The target is bacterial 6-carboxy-5,6,7,8-tetrahydropterin synthase.

Target sequence: MIVYKKFTIESARSLPNLPDNHPCKRVHGHSFKIIISLEGSINEKTGFVIDFSDIEKAFNPIKNILDHVYLNDIEGLENPSSENLCIWIWDKLKVKLPELFKIEIKETSSTGCIYKGELR

Starting minibinder sequence: NNNEMKRKIKRAFKAMTYDEALAEYQELAERGELTERTAGYASGLLSLALIRLLQNGKITPAQFKRKDATLNRVHDAVMAEVRRRAGQ

Modelled complex:
Amino acid sequence: MIVYKKFTIESARSLPNLPDNHPCKRVHGHSFKIIISLEGSINEKTGFVIDFSDIEKAFNPIKNILDHVYLNDIEGLENPSSENLCIWIWDKLKVKLPELFKIEIKETSSTGCIYKGELR
Amino acid sequence: NNNEMKRKIKRAFKAMTYDEALAEYQELAERGELTERTAGYASGLLSLALIRLLQNGKITPAQFKRKDATLNRVHDAVMAEVRRRAGQ
């Protein structure tokens, strides 16, 4: 069974390794939707795979680092593509949530990145 | 503003041990220097510091669990204080 919770951050970033004329090399603000998915069995007593408040408790400290900041100032996010942001969040959050199955980041309504902990 | 305060907190905590930064977080709250957003950011920095200590083998998983529980209790108290001041 897969369960999920969605979060939103408002952050600025630039992608410094792109050509100088690429629009994304400049600093822009983005509204990122972050979907945290867990996989597990239903607990017979509670009826939950996990309490959604436990997803929130685990992620909120990480969210608060990312929210309303310039992402490039964060150690490990000097090149903060959506792909690198997924990996960065996974590395921090998997420690707290062993059932972590998937991170999805939507940077627009039509574009996003899905990471499932694949080897790099 | 909140972004300037976030940068000040980050610089201060970088110069501190985890225990010193946790104590400073509580003192910032008692001095009335935090908003909900900057308190959330400070607790986030402390949470990342604990994760790094675990990942670098500086603390055991049992120590991480205990320190994380303490951080959650401290954060709840700080948020209560921040909200109390905002309601005055």

Nothing here is measured: structures are computed, and each verdict on binding comes from scoring a predicted interface.

The first design makes the substitutions A23E/S43W/D76E in the binder's second, third and fourth helices, respectively. None of the original residues keeps up a contact with the target. It ranks better than the start and becomes the working design, with all three substitutions carried forward. Trp43 now lies against target Asn60 and Pro61, and the backbone of binder Gly40 gains a hydrogen bond to target Asn64, while Glu23 and Glu76 stay out of the interface. The broad indole ring plausibly covers helical surface that serine cannot reach, though its contribution is not isolated here.

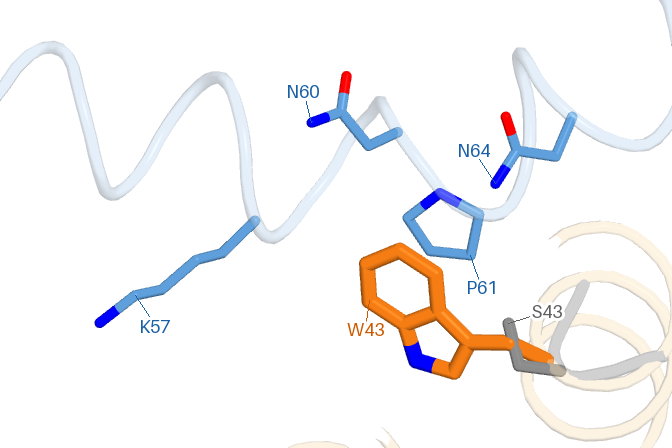
S43W beside target Lys57, Asn60, Pro61 and Asn64, with the old side chain gray, the new one orange and target residues blue. Each close-up shows one of several predicted models, with close polar atoms joined by dashes; the text follows the consensus of the predictions, so the two can differ.

Y41N changes a tyrosine in binder helix 3 that rests against target Ile65. This design ranks far worse than the working design. Asn41 only grazes target Asn64 and Ile65, and hydrogen bonds disappear from binder Lys10 to the target Asp73 backbone and from binder Gly40 to target Asn64. A short amide probably cannot cover the isoleucine as tyrosine does, unsettling other contacts too.

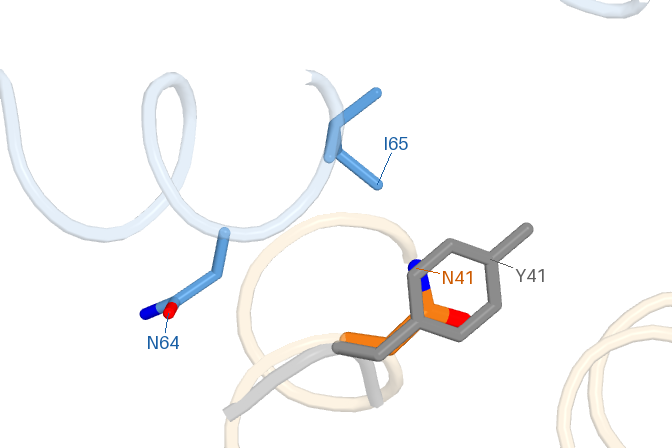
Y41N with target Asn64 and Ile65.

K14M/Y41F/I51F alters binder Lys14, which has no lasting target contact from helix 1, along with Tyr41 on target Ile65 and helix 3's Ile51, which sits against target Lys92, Val95 and Lys96. By the score, the result is far inferior. The binder cannot be placed reliably on the target. Losing the tyrosine hydroxyl or crowding position 51 could be responsible, but neither effect can be separated from that of the methionine.

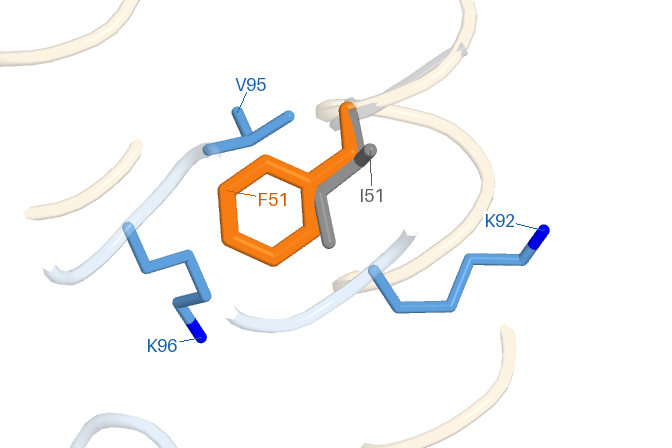
I51F laid onto the earlier design's pose, with target Lys92, Val95 and Lys96.

W43L puts leucine in place of the binder tryptophan covering target Asn60 and Pro61. The design ranks far worse, and its position on the target is uncertain. Hydrophobic character alone seems insufficient here: the breadth and flatness of the indole probably matter, as aromatic faces often stack well against proline.

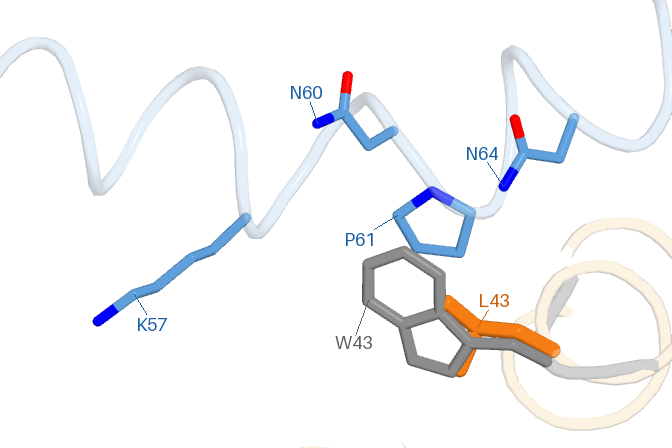
W43L superimposed on the earlier pose, near target Lys57, Asn60, Pro61 and Asn64.

In binder helix 4, D68T replaces an aspartate that forms a salt bridge with target Lys96 in the working design. It proves far inferior by the score, with no dependable arrangement of the complex. Threonine is neutral, so the lost charge pairing is a likely cause, and its branching near the backbone may also suit the helix poorly.

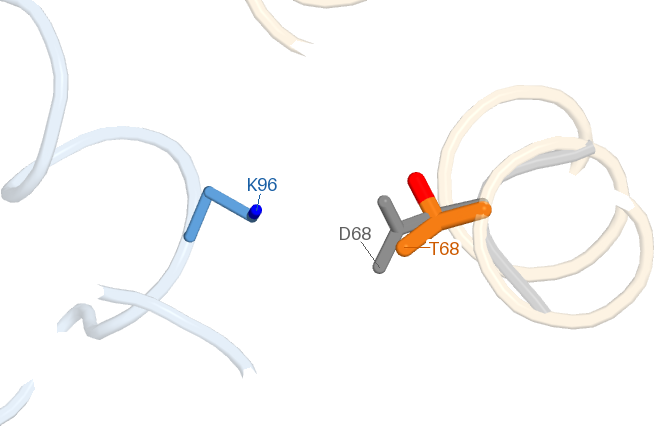
D68T and target Lys96, with the variant laid onto the earlier pose.

I51S places a small hydroxyl side chain where the binder's isoleucine meets target Lys92, Val95 and Lys96. It ranks much worse than the working design, and no trustworthy pose emerges. Although lysines end in a charge, their hydrocarbon stems can join valine in a nonpolar patch, which isoleucine presumably fits more closely than serine.

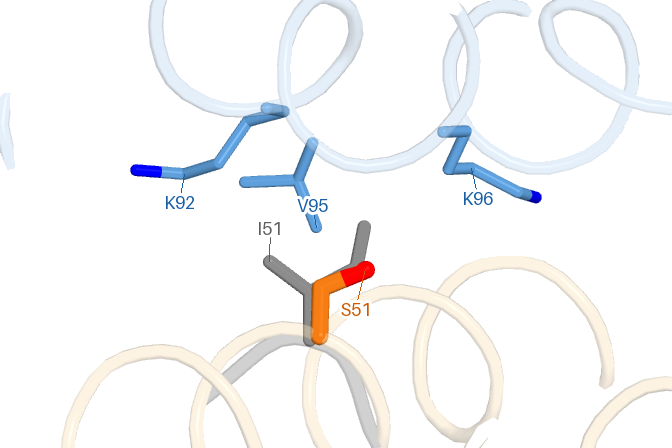
I51S overlaid on the earlier pose, facing target Lys92, Val95 and Lys96.

D68Q gives the binder a longer, neutral amide in place of the aspartate paired with target Lys96. This design ranks far worse, and the prediction leaves its placement unresolved. Glutamine can accept hydrogen bonds but, like threonine, cannot form a salt bridge. Together, the two substitutions suggest that the negative charge is what matters.

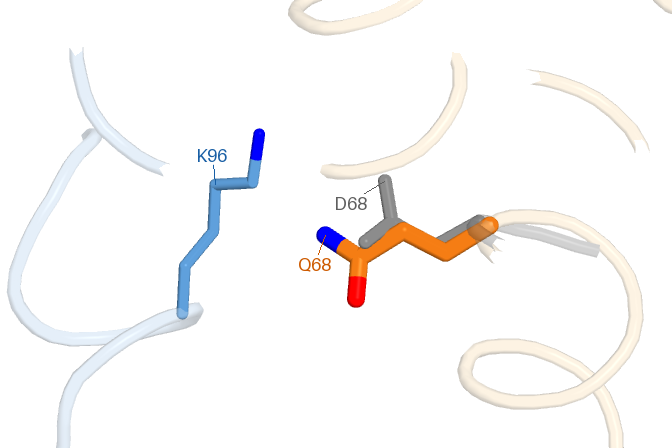
D68Q set onto the earlier pose beside target Lys96.

L48K changes the binder leucine in the middle of helix 3 that nestles among target Ile65, Trp88 and Lys92. The score puts it far below the working design. Its contacts cannot be read with confidence, but a lysine here would probably bury a charge in a hydrophobic site, close to the like charge of target Lys92.

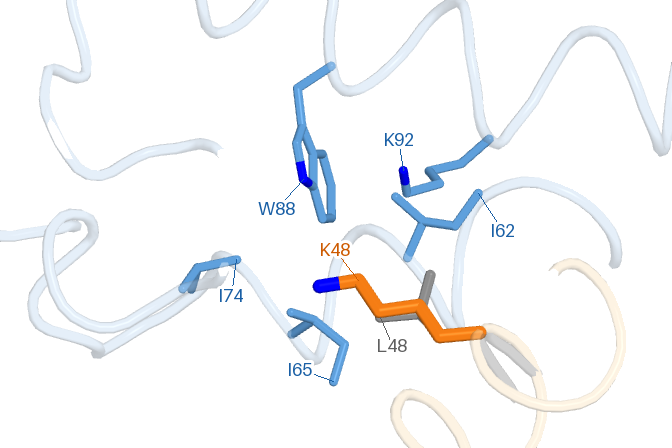
L48K laid onto the earlier pose among target Ile62, Ile65, Ile74, Trp88 and Lys92.

With Y41T, a small branched residue replaces the binder ring lying on target Ile65. The design is far inferior by the score and has no reliable pose. Threonine's methyl group apparently cannot stand in for tyrosine, which agrees with the asparagine result in suggesting a need for reach and surface area.

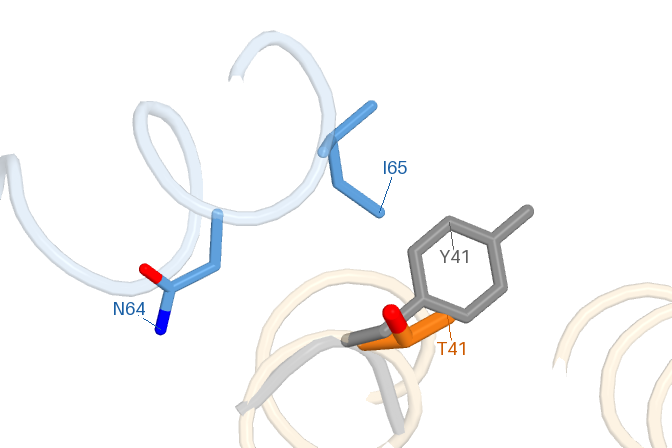
Y41T overlaid on the earlier pose, with target Asn64 and Ile65.

K6V lies in binder helix 1. Lys6 donates a hydrogen bond to the target Asp67 backbone in the starting design, but in the working design it only brushes target Asp67, His68 and Val69. The substitution ranks far worse, leaving the binder's placement in doubt. Such light contacts do not explain so large a drop. Lost attraction to the aspartate and valine's low helix propensity are both possibilities.

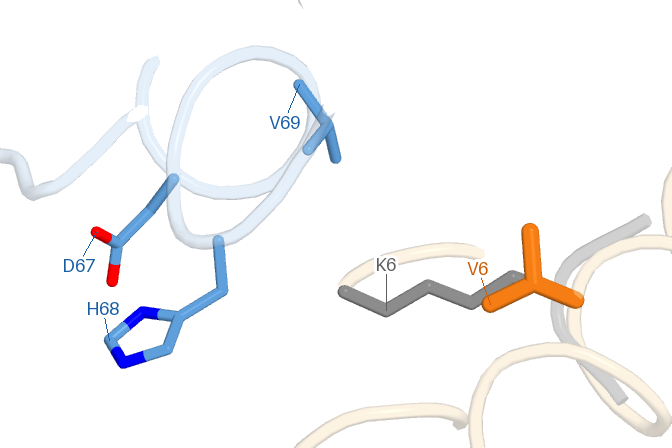
K6V superimposed on the earlier pose, next to target Asp67, His68 and Val69.

G40Q/G44Y/I51D runs along binder helix 3. Gly40 hydrogen bonds through its backbone to target Asn64, Gly44 skims target Pro61 and Ile65, and Ile51 contacts target Lys92, Val95 and Lys96. The combination ranks far worse and yields no convincing complex. Side chains at the glycine positions may hold the helices apart, and aspartate may suit the nonpolar patch poorly, but the blame cannot be divided.

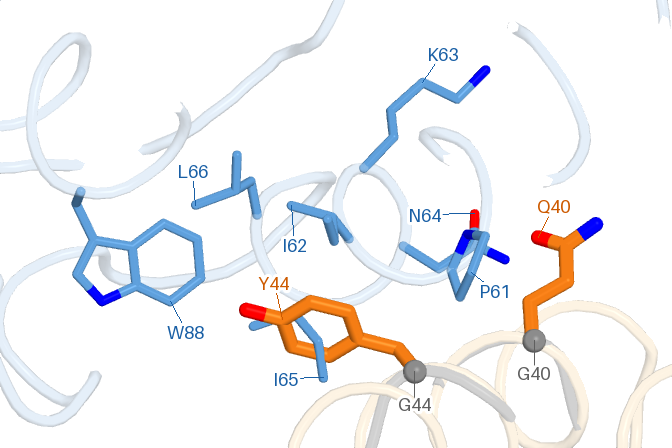
G44Y and G40Q laid onto the earlier pose, with target Pro61, Ile62, Lys63, Asn64, Ile65, Leu66 and Trp88.

I51Y brings an aromatic ring to the binder position lying against target Lys92, Val95 and Lys96. By the score it is far inferior, and the modelled pose is too uncertain to interpret. Since both serine and tyrosine fare badly, this patch seems to favor the intermediate size and aliphatic shape of isoleucine.

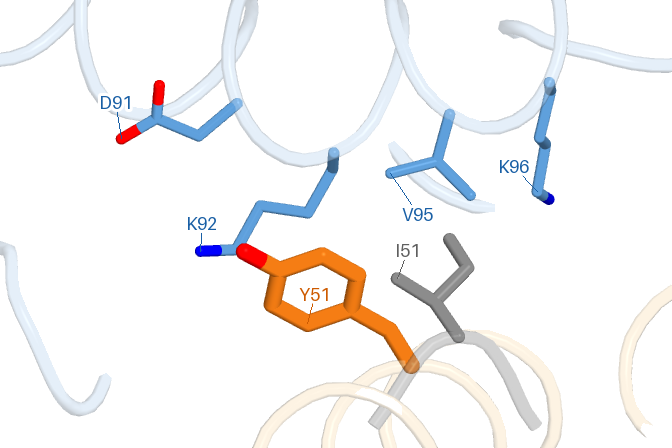
I51Y with target Asp91, Lys92, Val95 and Lys96.

L54V shortens a residue late in binder helix 3 that makes only glancing contact with target Val95. It ranks better and becomes the working design. Val54 touches the same target valine just as lightly, so the contacts do not account for the gain. The smaller side chain might let its neighbors settle more comfortably.

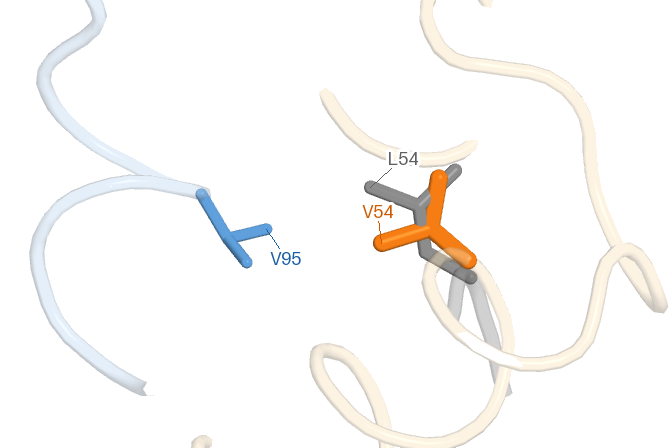
L54V beside target Val95.

I51E introduces a negative charge where the binder's isoleucine lies on target Lys92, Val95 and Lys96. Against the updated working design, it ranks far worse. Glu51 still leans on target Lys92 and forms a salt bridge with target Lys96, but its contact with Val95 is gone, as is the hydrogen bond between binder Gly40 and target Asn64. The new charge pair apparently does not repay the lost nonpolar fit.

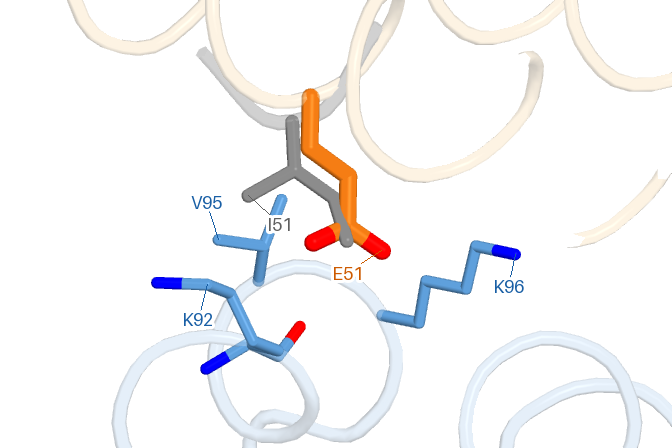
I51E facing target Lys92, Val95 and Lys96.

Near the start of binder helix 1, N3S trims an asparagine that just reaches target His68. The design ranks about level with the working design and is not carried forward. Ser3 makes no persistent target contact, which suggests that this peripheral touch contributes little.

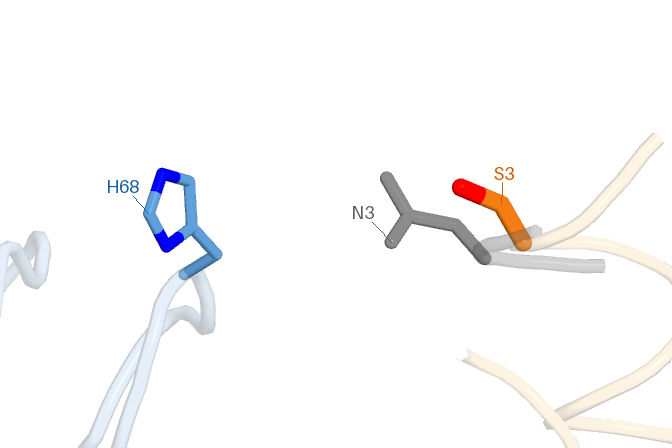
N3S near target His68.

Q55W replaces a glutamine in binder helix 3 that hydrogen bonds to the target Asp91 backbone and rests on target Val95. The result is far inferior by the score. Trp55 is modelled against target Ser11, Ala12 and His68, a different patch, implying that the binder has shifted. The bulky ring probably cannot reproduce the amide's hydrogen bond and fit at the original site.

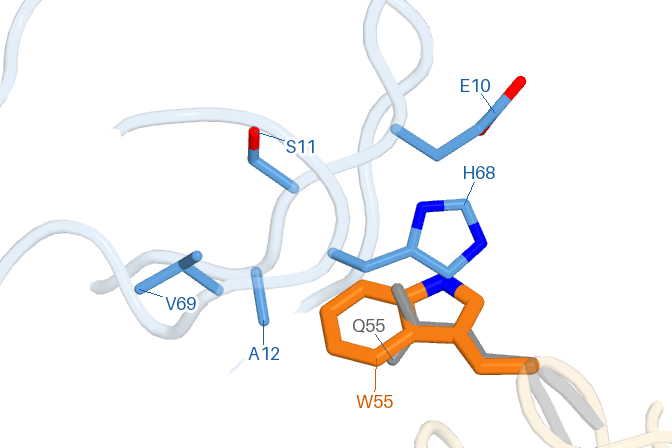
Q55W with the old binder laid onto the new pose, among target Glu10, Ser11, Ala12, His68 and Val69.

I9L exchanges isomers at a position in binder helix 1 with no sustained target contact. It is superior by the score and is kept in the working design. Leu9 also stays clear of the target, so contacts offer no explanation. Leucine favors helices more than isoleucine does and may steady the segment bearing binder Lys10.

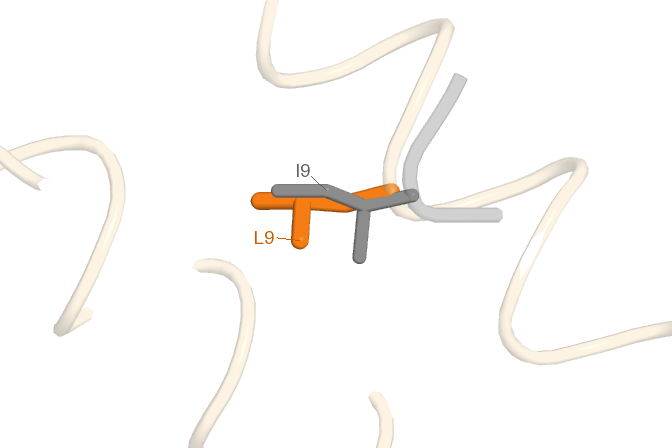
I9L, with no target residue close enough to be drawn.

K6H/S47I/L48W spans binder helices 1 and 3. Lys6 lightly touches target Asp67 and His68, Ser47 meets target Pro61 and hydrogen bonds to target Lys96, and Leu48 sits among target Ile65, Trp88 and Lys92. The design ranks far worse, with no well-defined placement. Isoleucine lacks serine's hydroxyl and tryptophan may overfill the leucine's site, though the histidine could also contribute.

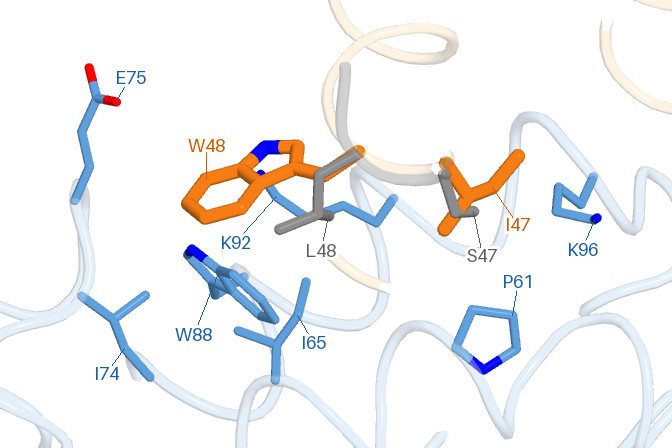
L48W and S47I with target Pro61, Ile65, Ile74, Glu75, Trp88, Lys92 and Lys96.

L48F/I51N/F64N changes binder Leu48, on target Ile65, Trp88 and Lys92; binder Ile51, on target Lys92, Val95 and Lys96; and binder Phe64, which reaches target Val95 and Lys96 from helix 4. It ranks much worse than the working design, and the prediction settles on no clear pose. The asparagines probably strip nonpolar cover from around target Val95, while phenylalanine may crowd position 48, but no single cause is isolated.

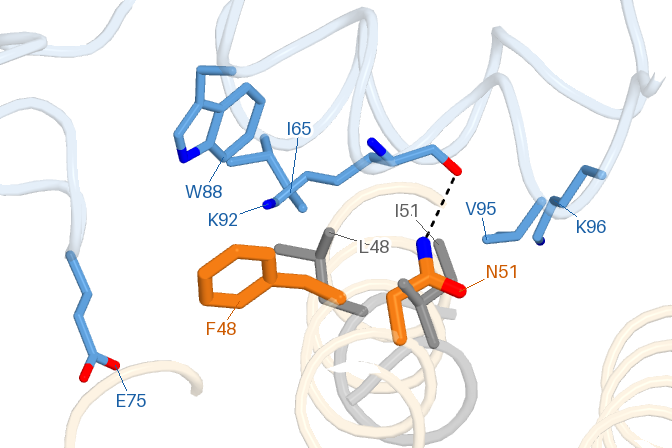
L48F and I51N with target Ile65, Glu75, Trp88, Lys92, Val95 and Lys96.

The best design overall carries I9L/A23E/S43W/L54V/D76E. It ranks far better than the start, and its interface is predicted with confidence.

Final sequence: NNNEMKRKLKRAFKAMTYDEALEEYQELAERGELTERTAGYAWGLLSLALIRLVQNGKITPAQFKRKDATLNRVHEAVMAEVRRRAGQ

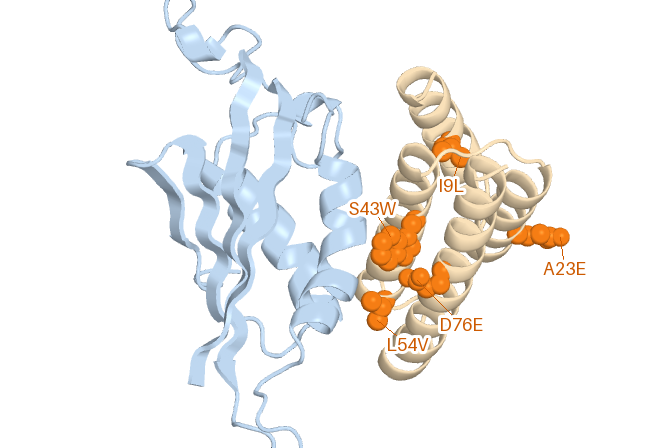
The whole final complex, with the target pale blue, the binder pale orange and side chains that differ from the start as orange spheres.

The predictions favor a binder whose helix 3 lays closely fitted side chains across the target's helical surface. That means a broad aromatic Trp43 on target Asn60 and Pro61, Tyr41 and Leu45 on target Ile65, and medium aliphatic residues farther along: Leu48 among target Ile65, Trp88 and Lys92, and Ile51 against target Lys92, Val95 and Lys96. Binder Phe64 adds cover from helix 4.

Around this core, the favored polar contacts are a negative charge at binder position 68 for target Lys96 and the Gln55 amide for the target Asp91 backbone. The best model also holds hydrogen bonds from binder Lys10 to the target Asp73 backbone, Arg37 to target His68, the Gly40 backbone to target Asn64, and Ser47 to target Lys96, although none of these is tested alone. Keeping binder Lys6 is favored despite its light contact, and keeping positions 40 and 44 small is prudent on less direct evidence.

The predictions disfavor small polar residues at binder position 41, leucine at 43, a positive charge at 48, polar, acidic or aromatic replacements at 51, a bulky ring at 55 and neutral residues at 68. They leave more room for conservative substitutions at or beyond the interface edge, such as Val54 and Leu9, with the central contacts intact.